# Substitutions in a nanobody against a DUF6265 domain

The binder covers a stretch of β-strands and neighboring loops on a DUF6265 domain-containing protein from Bacteroidota. This surface mixes aromatic and aliphatic side chains with charges of both signs.

Target sequence: MMKSRIPLAMLVWATACSAPTPPPRTDPAPELPAVADPLALHRGLLGDWVDRSSPRFTCFEHWSAQGDSMLNGFGYVLAKNDTVFVENLRIEAINGAVVYSARINSQNGGQWVPFTALPGGPDSLVYENPGHDFPQCITYVRDSTGGWEVTTTGNENGTERLERFHFVRL

Starting nanobody sequence: QVQLVESGGGLVQAGGSLRLSCAASGIISKRYIMAWYRQDPGKQRALVARIYFGDNTKYDDSVKGRFTISRDNAKNTVHLQMNSLKPEDTAVYYCNADSLFADEEYWGQGTQVTVSS

Predicted starting complex, target first:
């Protein structure tokens, strides 16, 4: 008797993420080149971003490219006259999937926590890990100013939680 | 709604130890910044110790090396181990929970610590 495996289709049905659809463009986009760039949809994140919308914290997120197959990111939060949060980030193309990974030094044993990119477009980036404690879903939705509305969502110990960030280019 | 309840205060002689506990009635997760503050009569509350959701800590200079903040997320509790207590440590101590990114902040009712010489 042996090992049963949960089919991937059953895990897809348990997807914890949904993101708002951005407004449609008014003019048609140019057709993309035939040569695929597996990270093309995610390169809108490149650059330096700041959220100053809260009087209680300032959040920074920085993304740079490392070759054609990886984006490196770094996030931190200033509050209470201190650096209260630091996170390393990366986005990689792995075996036909795109994986967004996060690492916080004193959490999860210092391990990278992966989130699988869901299908979408350059203005609505959705990353999920239904097995993580929080978040299970990270979204980046382009706003009307060219910035990003970022949410982290999930169920933490029976409580639904949402965190929201309003990034503008630095 | 989260409610915070402090316990473990009381009267102790100088050089002694106390362990303050803060229990939450709702879910306190690693996404909260937890802290202990003190208040002297007629003064504003002052930070004693803080533990961030990355588990790094910050202490007031007067308590460094004597006090230790810790959290147990599974039990929804935060603790302040207070060693080598001095009479100037006498104050009401308050637990604070701050879900910074969800814009939620909670305070306990306070617990009295009295250190006699």

Residues are numbered sequentially along each chain, without an antibody numbering scheme, and substitutions always refer to the binder. Every structure and outcome here is computed, with none measured in the laboratory. Each design is made from the running best, initially the starting nanobody, and compared with it.

## 1. Phe101Ile

Phe101Ile, in CDR3, leaves predicted affinity essentially unchanged and is not kept. Isoleucine loses the ring's contact with target Val77 but still meets Phe57, Glu163 and Phe165, so this largely hydrophobic patch appears not to require an aromatic partner.

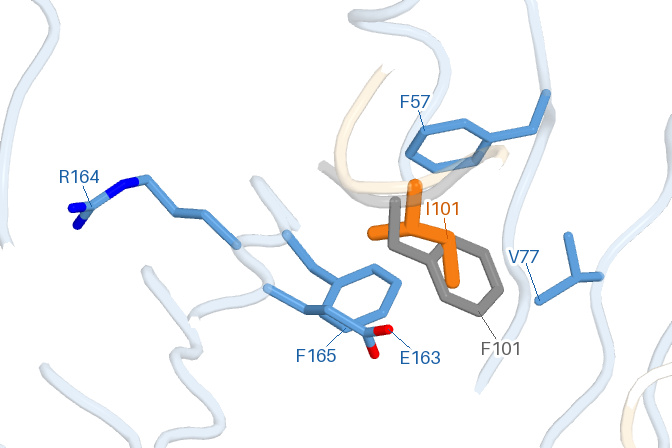
Phe101Ile near target Phe57, Val77, Glu163 and Phe165, with the old side chain gray, the new one orange and target residues blue. Only one of the repeated predictions is pictured each time, with dashes for its possible hydrogen bonds; the text follows the consensus of the predictions, so the two can differ.

## 2. Ile33Glu

Predicted affinity falls with Ile33Glu in CDR1. Isoleucine lies against target Lys80 and Val84, whereas glutamate forms a salt bridge with Lys80 and leaves Val84. The ion pair probably cannot repay the lost nonpolar contact and the cost of desolvating a charge.

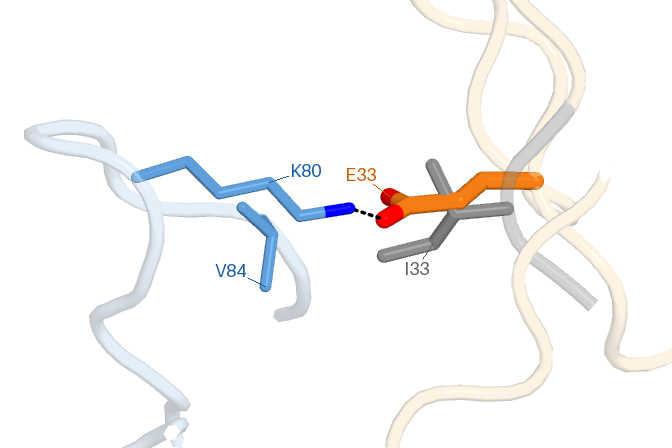
Ile33Glu beside target Lys80 and Val84.

## 3. Ile33Phe and Leu100Phe

Ile33Phe with Leu100Phe, in CDR1 and CDR3, is strongly disfavored by the calculation. No reliable complex emerges, so the new contacts are unknown. Leu100 normally rests against target Arg56, Phe57 and Ala79, and a ring may be too bulky at either position.

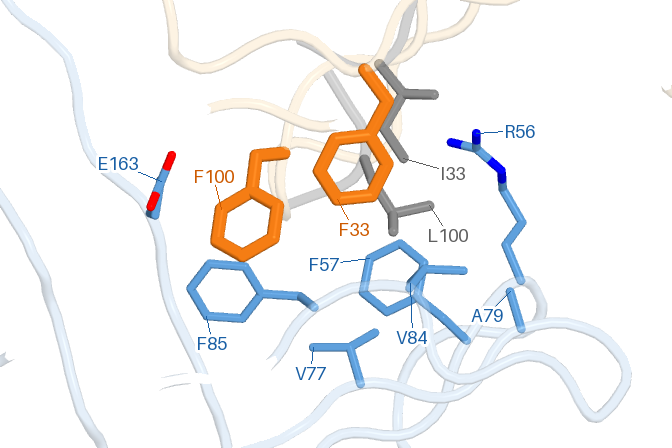
Ile33Phe and Leu100Phe with target Arg56, Phe57, Ala79 and Val84.

## 4. Phe53Ile, Ser99Gly and Phe101Ile

With Phe53Ile in CDR2 and Ser99Gly and Phe101Ile in CDR3, predicted affinity rises, and this design becomes the running best. Ile53 keeps phenylalanine's contact with target Phe85 and adds Val84. Binder residues 53 and 54 both gain main-chain hydrogen bonds to the Val84 backbone. Gly99 gives up serine's bond to target Arg161, while Ile101 sits as in design 1.

Because Phe101Ile alone is neutral, the gain may come from a strand-favoring isoleucine helping CDR2 pair with the target strand, although no design isolates that effect.

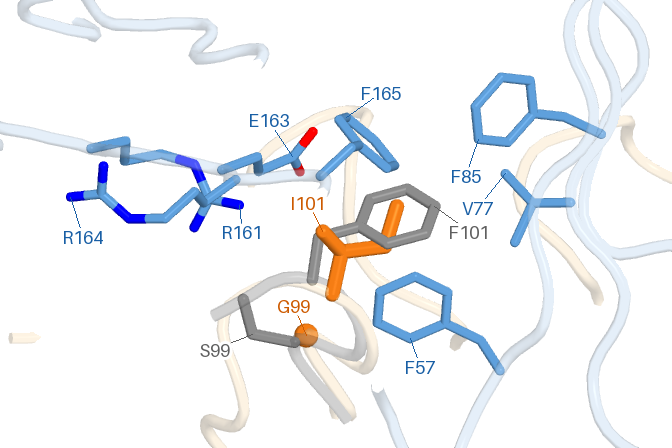
Ser99Gly and Phe101Ile near target Phe57, Arg161, Glu163 and Phe165.

## 5. Arg31Tyr, Ile33Val and Asp98Trp

Arg31Tyr and Ile33Val in CDR1, together with Asp98Trp in CDR3, give a much lower predicted affinity. The binder cannot be placed with confidence. The substitutions remove two salt bridges, from Arg31 to target Glu163 and from Asp98 to target Arg56, and shorten the side chain facing target Val84. Lost charge pairing is a plausible cause.

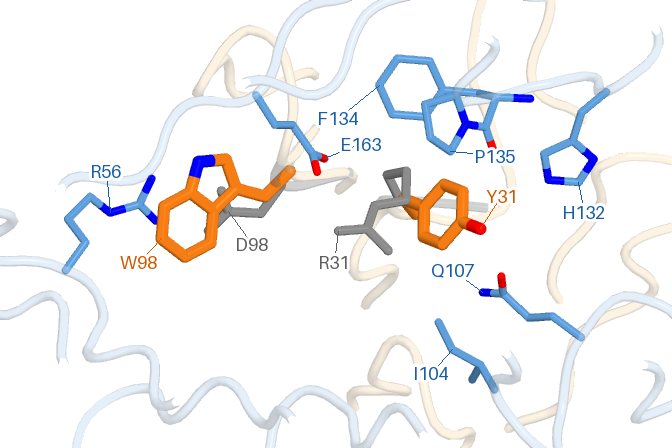
Arg31Tyr and Asp98Trp, laid onto the earlier design's pose, near target Arg56, Phe134 and Glu163.

## 6. Ser29Phe

Ser29Phe, in CDR1, is expected to make a much weaker binder. Serine's hydrogen bond to target Arg161 disappears, and phenylalanine finds no lasting partner. The binder shifts, and its Leu100 loses target Arg56 and Val84. In this background, the serine may help hold the pose.

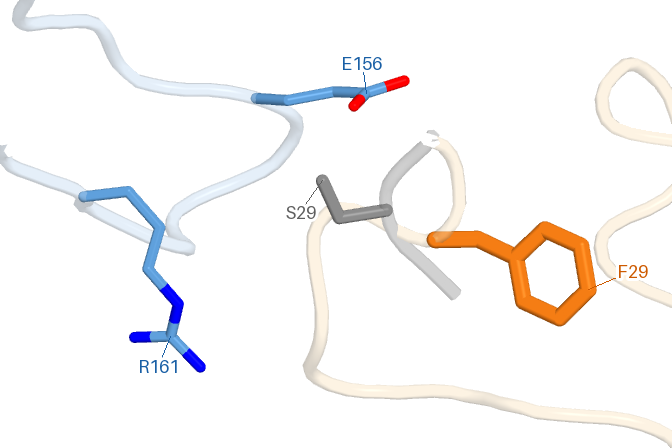
Ser29Phe near target Glu156 and Arg161.

## 7. Gly54Asp, Ile101Met and Ala102Gly

Predicted affinity falls sharply with Gly54Asp in CDR2 and Ile101Met and Ala102Gly in CDR3. Asp54 preserves the backbone bond to target Val84 and adds contact with Phe85. Met101 trades target Glu163 for Ser54 and Cys59, while Gly102 loses alanine's marginal contacts. The pose moves, perhaps because a longer side chain and a more flexible backbone reposition CDR3.

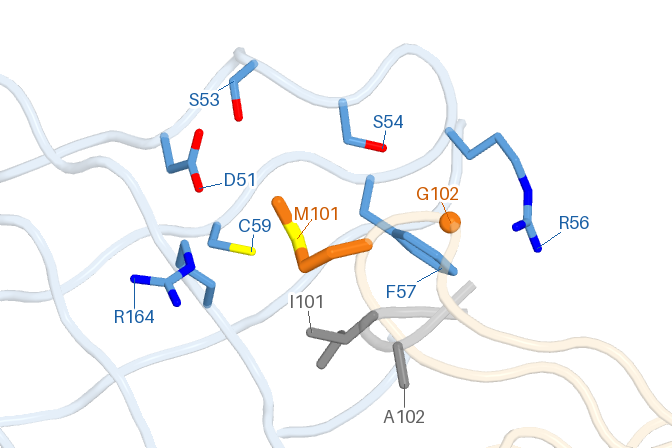
Ile101Met and Ala102Gly near target Ser54, Arg56, Phe57 and Cys59.

## 8. Ser29Gly and Ile33Tyr

The calculation strongly disfavors Ser29Gly with Ile33Tyr, both in CDR1. It yields no dependable binding mode. Glycine removes the hydroxyl that bonds to target Arg161, and tyrosine may crowd target Val84, echoing design 3. Either could be responsible.

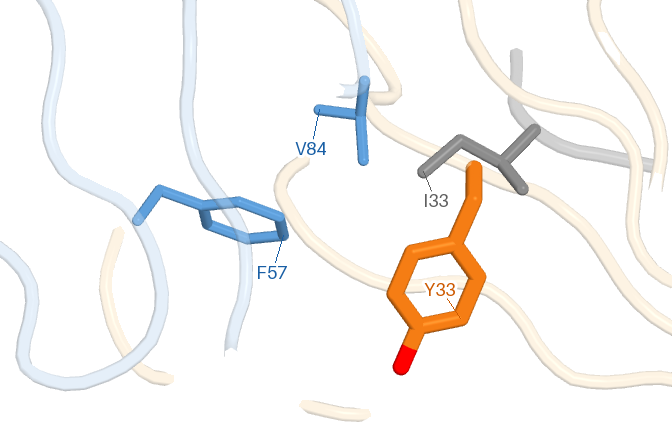
Ile33Tyr near target Phe57 and Val84.

## 9. Tyr52His, Asp55Thr and Ile101Pro

Combining Tyr52His and Asp55Thr in CDR2 with Ile101Pro in CDR3 makes predicted affinity far lower. The binder's placement becomes uncertain. In the running best, Tyr52 hydrogen-bonds to target Asp82 and covers Val84, and Asp55 touches target Ser106. Histidine has less reach than tyrosine, and proline could distort CDR3 at the Phe57 patch of the target, but these effects cannot be separated.

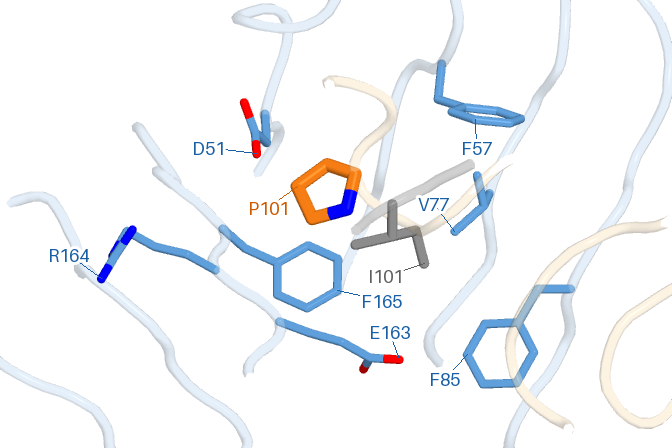
Ile101Pro near target Phe57, Val77, Glu163 and Phe165.

## 10. Ser29Asn and Asp98Gln

Ser29Asn in CDR1 with Asp98Gln in CDR3 is expected to give a far weaker binder. No trustworthy complex is obtained. Asparagine may not reproduce serine's bond to target Arg161, and neutral glutamine cannot form the salt bridge to target Arg56. As in design 5, the fall accompanies loss of the charge at position 98.

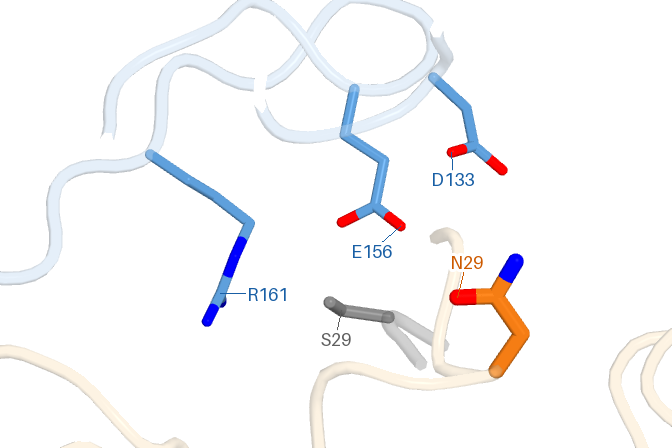
Ser29Asn, laid onto the earlier design's pose, near target Asp133, Glu156 and Arg161.

## 11. Tyr32Phe, Gly54Thr and Glu104Ile

Predicted affinity is lower with Tyr32Phe, Gly54Thr and Glu104Ile, one in each CDR. Target Arg161 loses both its hydrogen bond from Tyr32 and its salt bridge with Glu104. Thr54 touches target Phe85 and Val86 but forfeits the backbone bond to Val84. The added nonpolar contact seems a poor exchange for these polar interactions.

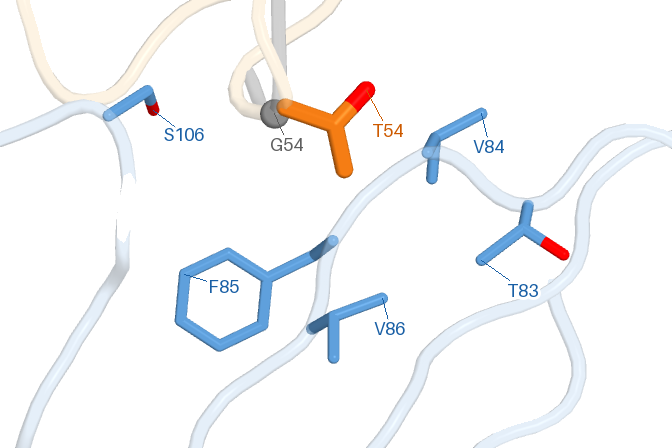
Gly54Thr beside target Val84, Phe85, Val86 and Ser106.

## 12. Ile53Phe and Leu100Tyr

Ile53Phe in CDR2 and Leu100Tyr in CDR3 are together heavily disfavored by the calculation. The bound arrangement is unresolved. The first substitution reverses part of design 4 and may disturb the pairing with target Val84. Since the starting nanobody accommodates Phe53, however, suspicion also falls on a ring at position 100, shared with design 3.

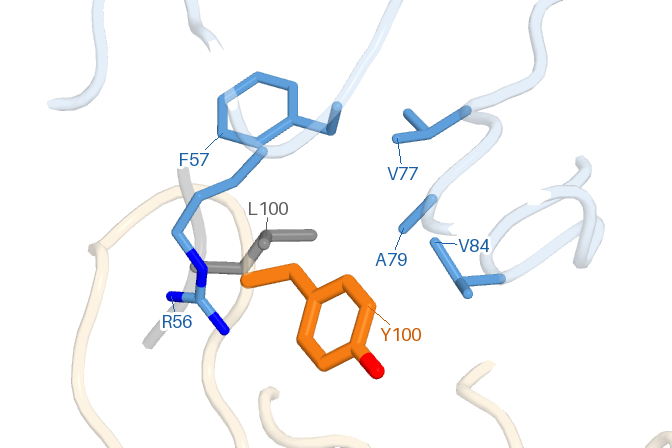
Leu100Tyr near target Arg56, Phe57, Ala79 and Val84.

## 13. Asp55Ser and Leu100Ile

Asp55Ser in CDR2 with Leu100Ile in CDR3 is favored by the calculation and becomes the running best. Ser55 only grazes target Ser106, which aspartate contacts more fully. Ile100 retains target Arg56 and Ala79 and exchanges Phe57 and Val84 for Lys80. A better-fitting branched side chain or removal of an unpaired charge could contribute, but the contacts do not settle which.

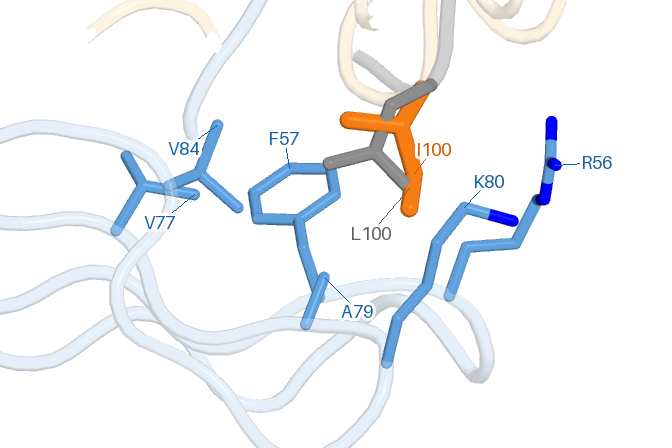
Leu100Ile among target Arg56, Phe57, Ala79, Lys80 and Val84.

## 14. Ser29Thr

Predicted affinity holds level with Ser29Thr, and the running best stands. In this background, neither serine nor threonine at this CDR1 position engages the target consistently, which may explain the indifference.

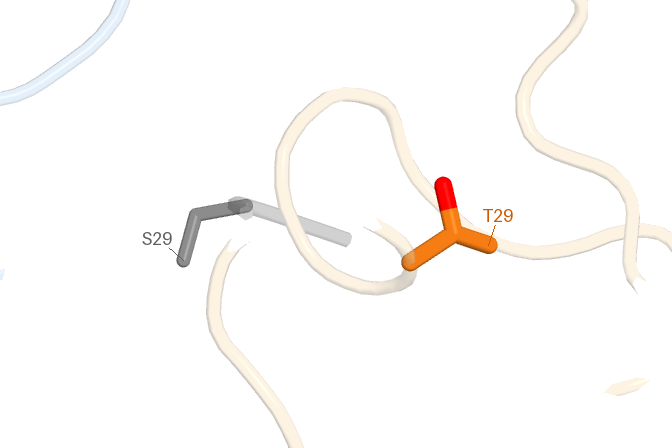
Ser29Thr, with the old binder laid onto the new pose and no target residue close enough to draw.

## 15. Ser29Phe

Ser29Phe now gives a higher predicted affinity and is carried into the running best. Phenylalanine itself makes no persistent target contact, but neighboring Ile28 settles against target Phe134, Glu156 and Arg161, while binder Tyr52 loses its bond to target Asp82. The benefit is probably indirect, through the shape of CDR1. Unlike in design 6, the serine being replaced has no bond to Arg161 to lose, which may account for the reversal.

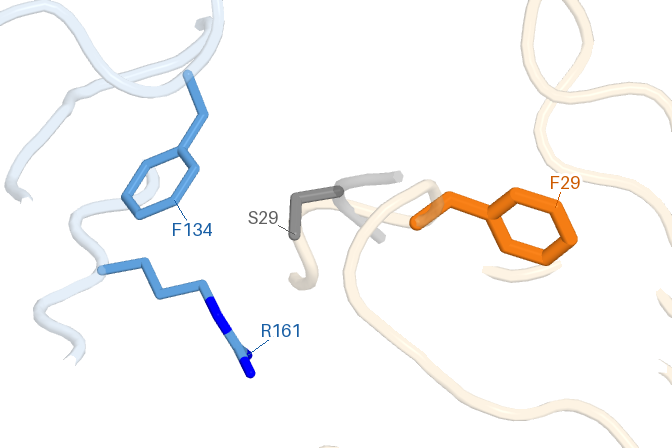
Ser29Phe near target Phe134 and Arg161.

## 16. Gly99Leu

With Gly99Leu in CDR3, predicted affinity falls steeply. In the running best, the glycine backbone hydrogen-bonds to target Arg161. Leucine loses this bond and merely brushes Arg161 and Glu163, while binder Ile28 parts from target Phe134 and Arg161. A bulky side chain here seems to disturb both CDR3 and CDR1.

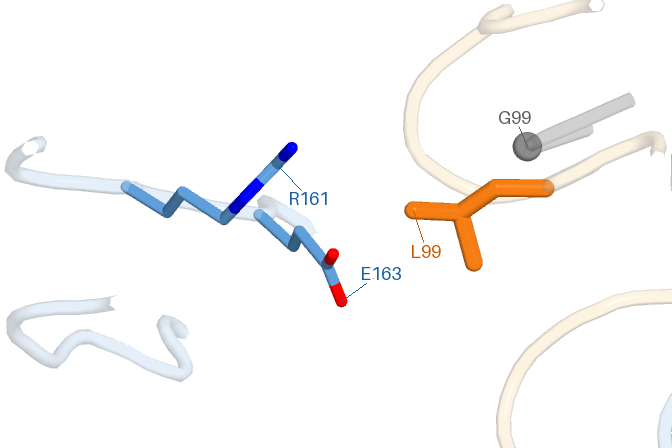
Gly99Leu beside target Arg161 and Glu163.

## 17. Gly26Ser, Lys30Arg and Gly99Glu

Gly26Ser and Lys30Arg in CDR1, with Gly99Glu in CDR3, are expected to make a weaker binder. Position 26 remains peripheral. Arg30 keeps lysine's salt bridge to target Asp133 and adds a hydrogen bond to Gln107, though it lies less closely against Phe134. Glu99 loses the backbone bond to target Arg161 and brings negative charge next to Glu163, making it the likeliest cause.

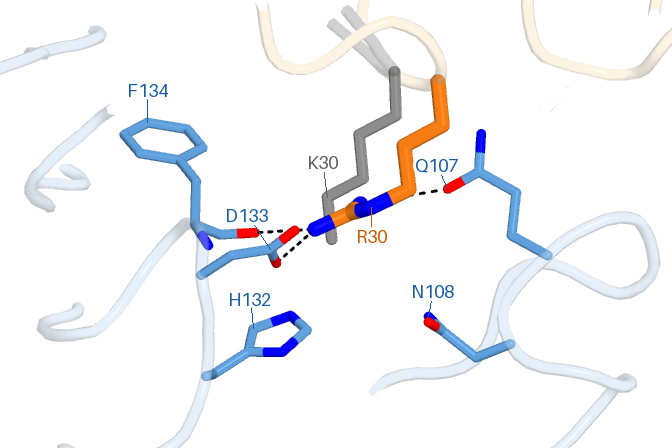
Lys30Arg near target Gln107, Asp133 and Phe134.

## The resulting design

The best design overall is design 15, which carries Ser29Phe, Phe53Ile, Asp55Ser, Ser99Gly, Leu100Ile and Phe101Ile. Its predicted affinity is far higher than that of the starting nanobody, and its interface is modelled with confidence.

Final sequence: QVQLVESGGGLVQAGGSLRLSCAASGIIFKRYIMAWYRQDPGKQRALVARIYIGSNTKYDDSVKGRFTISRDNAKNTVHLQMNSLKPEDTAVYYCNADGIIADEEYWGQGTQVTVSS

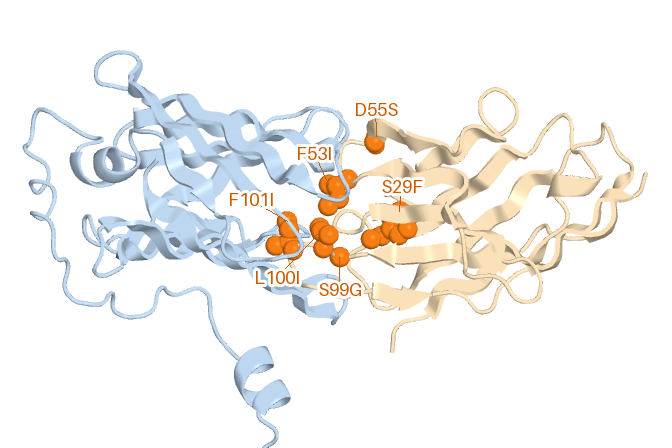
The whole final complex, with the target pale blue, the binder pale orange and side chains that differ from the start as orange spheres.

## What the predictions favor

The predictions favor branched aliphatic side chains on the target's hydrophobic surface: Ile33 at Lys80 and Val84, Ile53 at Val84 and Phe85, and Ile100 at Arg56 and Ala79. Binder position 101 accepts isoleucine or phenylalanine against target Phe57 and Phe165. In CDR2, Ile53 and Gly54 pair with the backbone of target Val84, and Tyr52 covers its side chain.

Complementary charges surround these contacts. Binder Lys30 meets target Asp133, Arg31 meets Glu163, and Asp98 and Asp103 meet Arg56. Target Arg161 is held by binder Tyr32, Glu104 and the Gly99 backbone. Phenylalanine at binder position 29 appears useful only once serine there no longer bonds to Arg161.

The calculations argue most directly against glutamate at binder position 33 and bulk at 99. Designs with several substitutions also suggest avoiding rings at 33 and 100, a negative charge at 99, loss of the charge at 98, and removal of the polar groups around target Arg161.